# Shaping a helical minibinder against SecB

A phenylalanine on a helix of the preprotein translocase subunit SecB anchors the site examined here, with nonpolar side chains from nearby strands and loops around it. The binder is a helical protein of 85 residues. All structures and outcomes described are computed, and none has been measured.

Target sequence: MGNNKLESGFKITNLLLVESHFSRINNVQFGEDAKNDVEINTEVSVNGSSIIVAEEVILVQKYHEVEQVNIKVKMIGIFESIGESIIRDFNEFGKVNGAAIIFPFIREHITNITLKSGIGAIILPPVNFTNASK

Starting binder: DEEEEYLVIAAGFYFQAYELYYDRMPEDLEEDFIYQLVILIPGITEEEAKELAKELLEAVKNGEITEEEFMEKVREAYRAKKAAQ

Predicted starting complex, target first:
Amino acid sequence: MGNNKLESGFKITNLLLVESHFSRINNVQFGEDAKNDVEINTEVSVNGSSIIVAEEVILVQKYHEVEQVNIKVKMIGIFESIGESIIRDFNEFGKVNGAAIIFPFIREHITNITLKSGIGAIILPPVNFTNASK
Amino acid sequence: DEEEEYLVIAAGFYFQAYELYYDRMPEDLEEDFIYQLVILIPGITEEEAKELAKELLEAVKNGEITEEEFMEKVREAYRAKKAAQ
């Protein structure tokens, strides 16, 4: 379909995986005592009419204080305005909406690599990015 | 209304992202993707957001909704919650 209507005025031009690190120990233990600790970091920059959002997720799984899985995934989303933007605070938009849009793609990647590793799928829970900015 | 503007614009980006991703997204995670958007509506409960995400996902999967129409449905949901508060 053609997309030259100018009704939205906004376009995602890129969603890029820029960093993917995965490691596990040989004897991964399963069960309720395997706990995931997740850290999410978001950086926003503006380059002309582009909002560039870098989102990094760090996951460490511990079993009885032993770090048995270590994951770091970073993706960059590029959000472009076509014409004059009604967005007034690009940093807030990126940290709230950009981060929320990128997060499911990071979730999919983490699920994919954990399945491939034979440790069972790790599926990140939903995150509310509006509270993180306040 | 600045909140409405941000949410509606976000909806446009979510629609575009879904278009890029839909054939690689497991079926049980498609609703969660839309949920990530609708949970941003101020005052919405998790139960309400899950129901709305299901409704919106069905509209998108049936191929009968444009980006503009998707954005408008999100705007309507926002206004309904705002009017109830």

Each variant is built from and compared with the reference, the best design up to that point. Changes are always in the binder, and target residues are marked as SecB's.

## The first two helices

The first variant changes Gln16 to Tyr and Leu29 to Tyr. Gln16 hydrogen-bonds to the backbone of SecB Phe10 and Ile12, while Leu29 grazes SecB Ile123. The pair is expected to reduce affinity. No reliable binding arrangement emerges, perhaps because tyrosine cannot reproduce the amide's bonds to the strand.

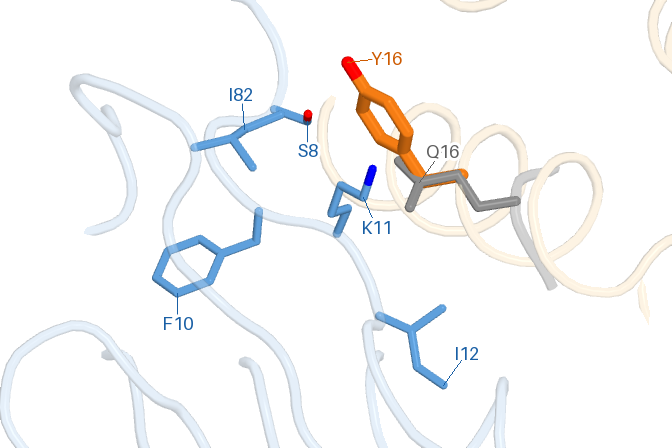
Gln16 to Tyr beside SecB Phe10, Lys11 and Ile12, with the old side chain gray, the new one orange and target residues blue. Dashes in these pictures mark polar contacts in a single prediction; only those that persist from model to model count as bonds in the text.

The next combines Ile9 to Val, Ala17 to Asp and Phe33 to Tyr. Ile9 rests against SecB Phe10, Ile86, Ile87 and Phe93, Ala17 against SecB Phe105, and Phe33 against SecB Pro104. This variant comes out behind in the prediction. Its placement is uncertain, and each change plausibly weakens a nonpolar contact by removing bulk or adding polarity.

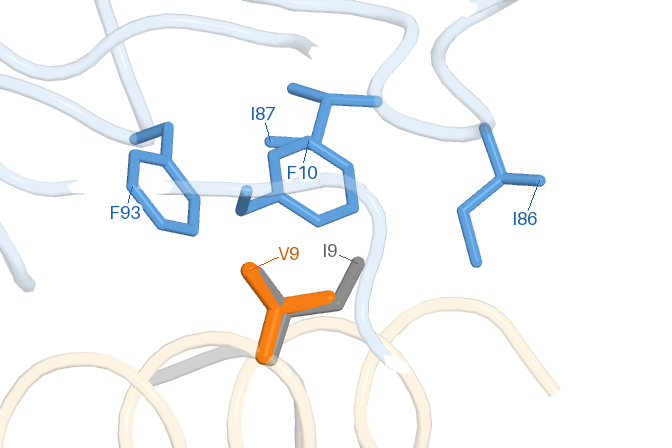
Ile9 to Val, laid onto the earlier pose, among SecB Phe10, Ile86, Ile87 and Phe93.

Tyr6 to Ala, Tyr35 to Arg and Gln36 to Leu follow together. Tyr6 lies on SecB Ile87 and Phe93, Gln36 meets SecB Pro126, and Tyr35 has no lasting partner. Affinity is expected to fall sharply. The model cannot place this binder with confidence, and the cause cannot be assigned to one change.

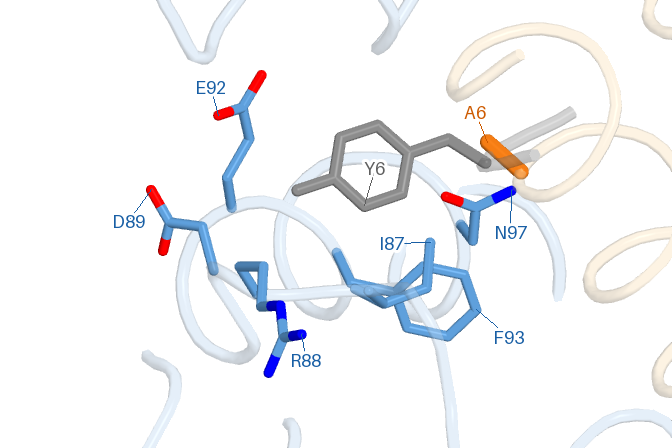
Tyr6 to Ala near SecB Ile87, Phe93 and Asn97.

Ile9 to Thr with Gln16 to Asn alters both the contact with SecB's nonpolar cluster and the bonds to its strand. The prediction puts this variant far behind, with no dependable docking. Threonine may be too small and polar for the cluster, and asparagine too short to reach the backbone.

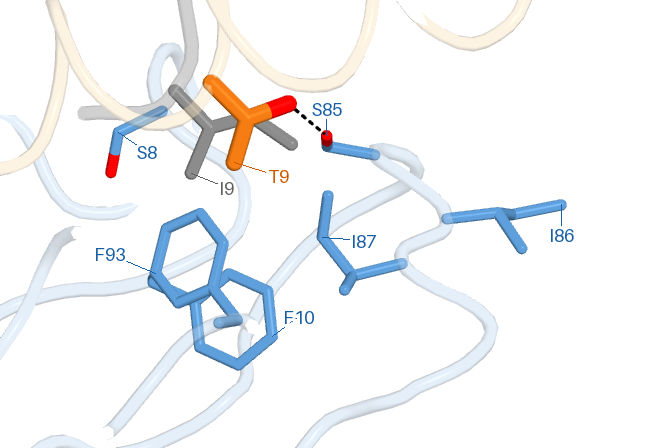
Ile9 to Thr beside SecB Phe10, Ile86, Ile87 and Phe93.

## The connecting loop

Pro26 to Gly affects a residue between the first two helices that makes no steady contact with SecB. The change is expected to enhance affinity greatly and enters the reference. Gly26 also stays clear of the target, but Tyr6 gains a hydrogen bond to SecB Asn97 and Tyr21 one to the backbone of SecB Pro104, while Ala17 leaves SecB Phe105. A more flexible loop may let the helices settle better.

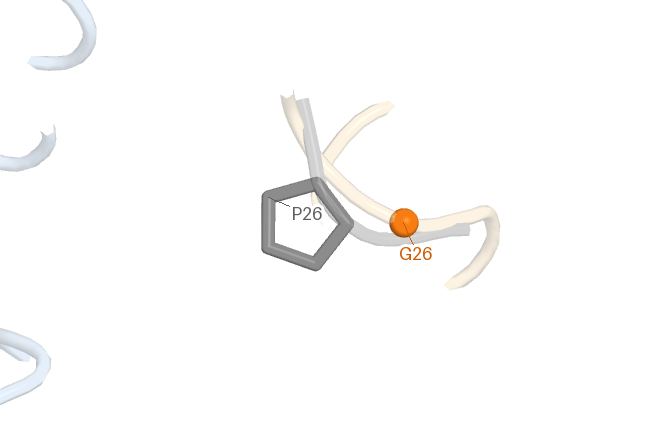
Pro26 to Gly, with the old binder laid onto the new pose and no target residue close enough to draw.

## Around SecB Phe93 and Asn97

Tyr6, now touching SecB Glu92 and Phe93 and bonded to Asn97, is changed to Met. The variant comes out behind in the prediction. Met6 retains only SecB Phe93, and Tyr21 loses its backbone bond. Giving up a polar link to SecB Asn97 with nothing in return may explain the result.

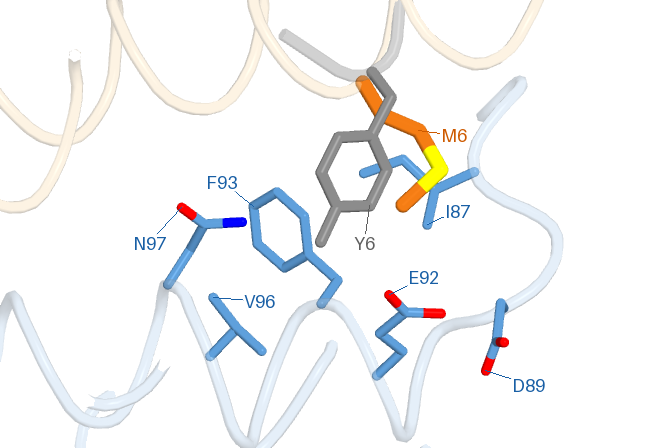
Tyr6 to Met near SecB Glu92, Phe93 and Asn97.

Tyr6 to Asn is paired with Tyr14 to Ile. Both tyrosines bond to SecB Asn97, and Tyr14 also covers SecB Ala100 and Ile101. A large reduction in affinity is expected. The binder shifts, leaving Asn6 on SecB Phe93 and Ile14 on SecB Ile101. Neither bonds to SecB Asn97, a likely part of the cost.

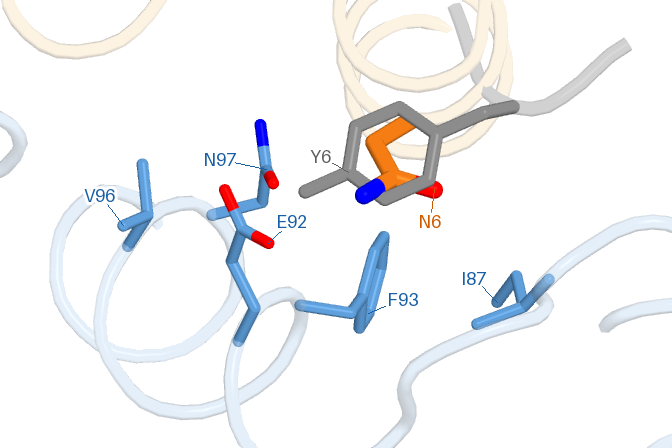
Tyr6 to Asn beside SecB Glu92, Phe93 and Asn97.

Another variant joins Tyr6 to Glu, Ala10 to Glu and Leu29 to Val. Tyr6 has the contacts just described, Ala10 touches SecB Phe93, and Leu29 lies against SecB Arg107 and Pro126. It comes out ahead in the prediction, and all three changes carry forward. In a shifted pose, Glu6 rests on SecB Ile87 and Phe93, Glu10 reaches SecB Asn97, and Val29 skims SecB Pro104. Tyr14 loses its bond to SecB Asn97, so the contacts do not clearly explain the gain.

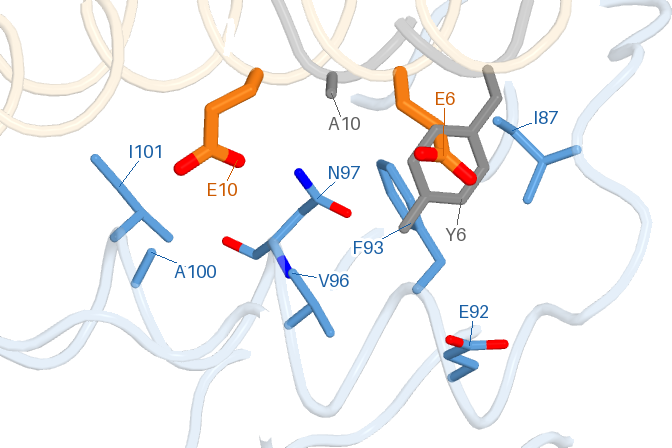
Tyr6 to Glu and Ala10 to Glu near SecB Ile87, Phe93 and Asn97.

## From SecB Ala100 to Asn128

Tyr14 to Met, Asp28 to Asn and Glu68 to Leu are made together. Tyr14 contacts SecB Ile101, Asp28 forms a salt bridge with SecB Arg107, and Glu68 sits near the like charge of SecB Glu7. The combination is expected to reduce affinity substantially. The binder moves: Met14 scarcely reaches SecB Ile101, Asn28 bonds to the backbone of SecB Leu124, and Leu68 meets SecB Asn4 and Glu7. Losing the ring and the salt bridge may outweigh any relief of repulsion.

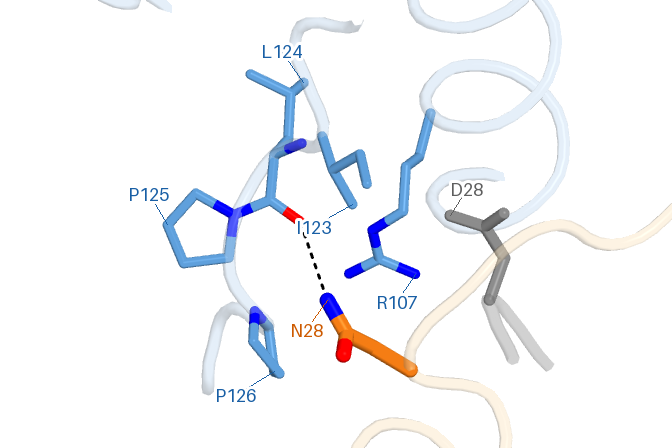
Asp28 to Asn near SecB Arg107, Leu124 and Pro126, with the old binder laid onto the new pose.

On the second helix, Tyr35 to Phe accompanies Gln36 to Asn. Tyr35 lies along SecB Pro126, Val127 and Asn128, whereas Gln36 only brushes SecB Ala100. The pair is expected to enhance affinity and becomes the reference. Phe35 largely withdraws, while Asn36 settles on SecB Ala100 and bonds to the backbone of SecB Val127. As the pose shifts, Glu6 gains a salt bridge and a backbone bond with SecB Arg88. These polar links may account for the gain, though neither change is tested alone.

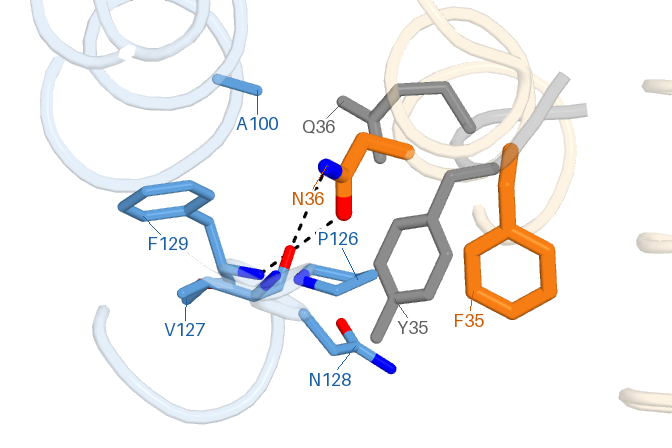
Gln36 to Asn and Tyr35 to Phe beside SecB Ala100, Pro126, Val127 and Asn128.

Tyr14 to Trp comes with Glu67 to Gln. In this reference Tyr14 again bonds to SecB Asn97 and covers Ala100 and Ile101, while Glu67 has no steady partner. The prediction is level, so the reference stands. Trp14 preserves the bond and most of the packing, suggesting that another ring with a hydrogen-bond donor can serve. Gln67 touches SecB Phe10 without evident benefit.

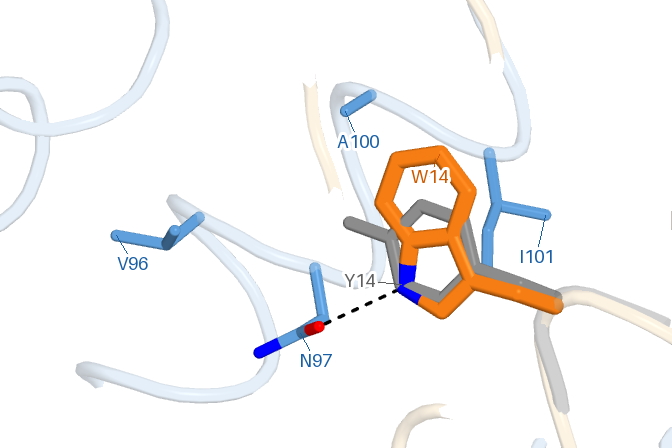
Tyr14 to Trp near SecB Asn97, Ala100 and Ile101.

## Along the face of the first helix

Glu5, which leans on SecB Ile86, is changed to Arg. Expected affinity is essentially unchanged, and Glu5 stays. Arg5 makes the same contact, so the side chain's carbon stem probably matters more than its charge.

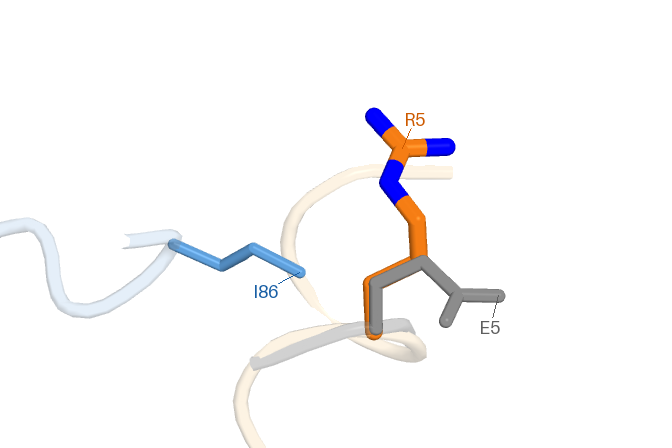
Glu5 to Arg beside SecB Ile86.

The next variant carries Glu3 to Asn, Phe13 to Leu and Leu20 to Lys. Glu3 grazes SecB Arg88, Phe13 nestles among SecB Phe10, Lys11, Ile12, Phe79 and Phe93, and Leu20 rests on SecB Leu15 and Phe105. It falls far behind in the prediction. The pose shifts and Asn3 loses contact. Leu13 keeps the same neighbors and adds SecB Ile101, but Lys20 trades its packing for a bond to the backbone of SecB Ile12. A charge on that nonpolar patch may be costly, as may the missing ring.

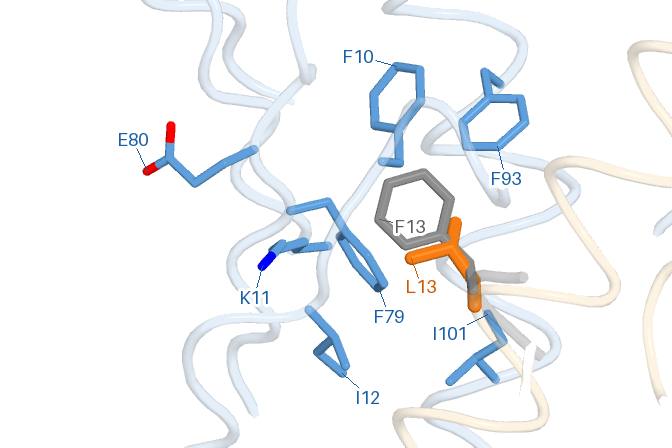
Phe13 to Leu among SecB Phe10, Ile12, Phe79, Phe93 and Ile101.

Glu10 to Asp shortens a side chain that touches SecB Phe93 and bonds to SecB Asn97. This is expected to reduce affinity markedly. The binder shifts, Asp10 bonds instead to SecB Ser8 and the backbone of Gly9, and Glu6 loses its backbone bond to SecB Arg88. Since the charge is unchanged, reach is the likely requirement.

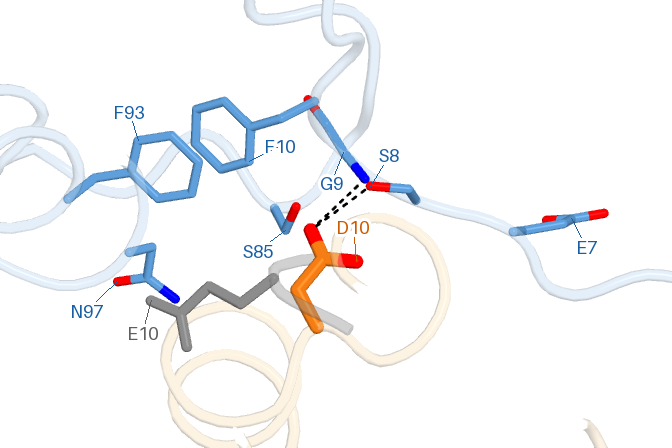
Glu10 to Asp near SecB Ser8, Gly9, Phe93 and Asn97.

Tyr21 to Glu replaces a ring lying across SecB Pro104, Phe105 and Glu108. The variant comes out far behind in the prediction. No trustworthy pose is found, probably because nonpolar packing is lost and a negative charge lands beside SecB Glu108.

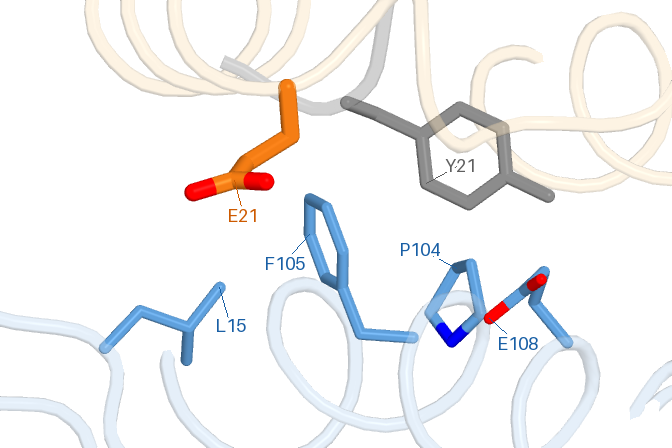
Tyr21 to Glu near SecB Pro104, Phe105 and Glu108.

Glu10 to Ile, Phe13 to Tyr and Asn36 to Val alter the residues that respectively bond to SecB Asn97, fill the pocket by SecB Phe79 and bond to SecB Val127. Together they are expected to reduce affinity greatly. The binding mode is unresolved. Isoleucine and valine cannot make those side-chain bonds, and the added hydroxyl may fit the pocket poorly.

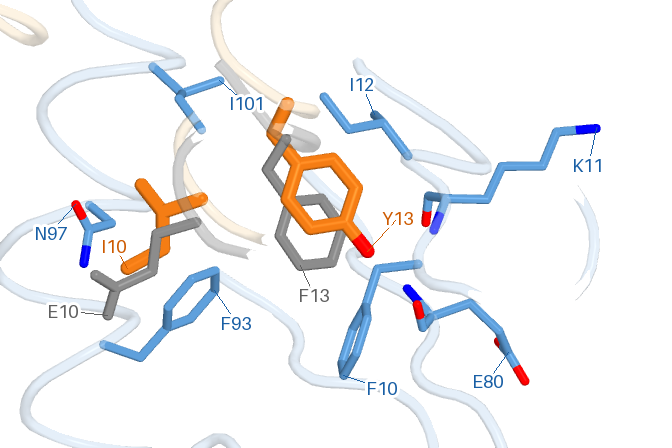
Phe13 to Tyr and Glu10 to Ile, laid onto the earlier pose, near SecB Phe10, Phe79, Phe93 and Asn97.

Tyr14 to Met is also made alone, removing the ring that meets SecB Asn97, Ala100 and Ile101. It trails far behind in the prediction. Met14 holds no steady contact with the target. Given that the tryptophan variant is level, this position appears to need a broad ring able to donate a hydrogen bond.

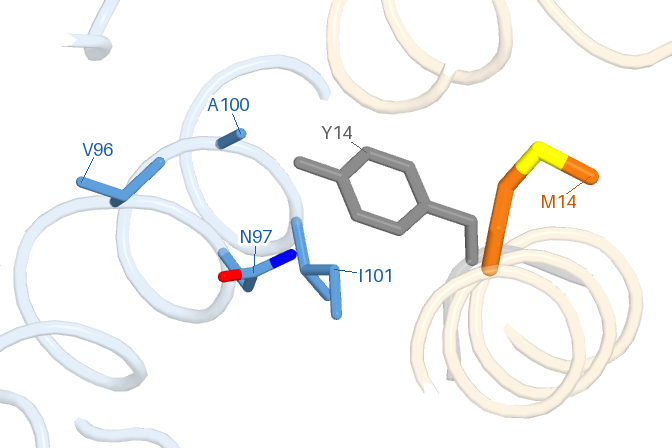
Tyr14 to Met beside SecB Asn97, Ala100 and Ile101.

## The resulting interface

The best design carries Tyr6 to Glu, Ala10 to Glu, Pro26 to Gly, Leu29 to Val, Tyr35 to Phe and Gln36 to Asn. It comes out far ahead of the start in the prediction, with a confidently modelled interface.

Final binder: DEEEEELVIEAGFYFQAYELYYDRMGEDVEEDFIFNLVILIPGITEEEAKELAKELLEAVKNGEITEEEFMEKVREAYRAKKAAQ

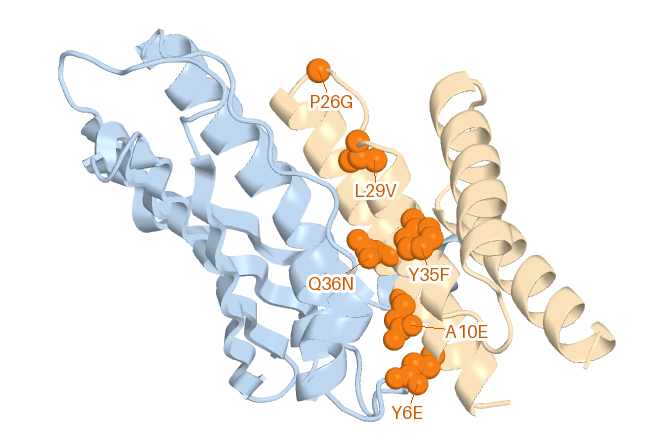
The final complex, with SecB pale blue, the binder pale orange and side chains that differ from the start as orange spheres.

The predictions favor a first helix that lays nonpolar side chains along SecB: Ile9 at the target's Phe10 and Ile86, Phe13 in the pocket by its Phe79 and Phe93, and Leu20 and Tyr21 on its Phe105. Binder position 14 suits tyrosine, and apparently tryptophan. Polar groups of the right length complete the fit, with Glu6 at SecB Arg88, Glu10 at SecB Asn97, and the amides of Gln16 and Asn36 on target backbone. Glycine is preferred to proline at binder position 26, while position 5 accepts either charge.

The clearest things to avoid in the binder are a shorter acid at position 10, methionine at 14 and a negative charge at 21. Smaller or more polar residues at 9, 13 and 20, and replacements for Gln16, also look unfavorable, although that evidence comes only from combined changes.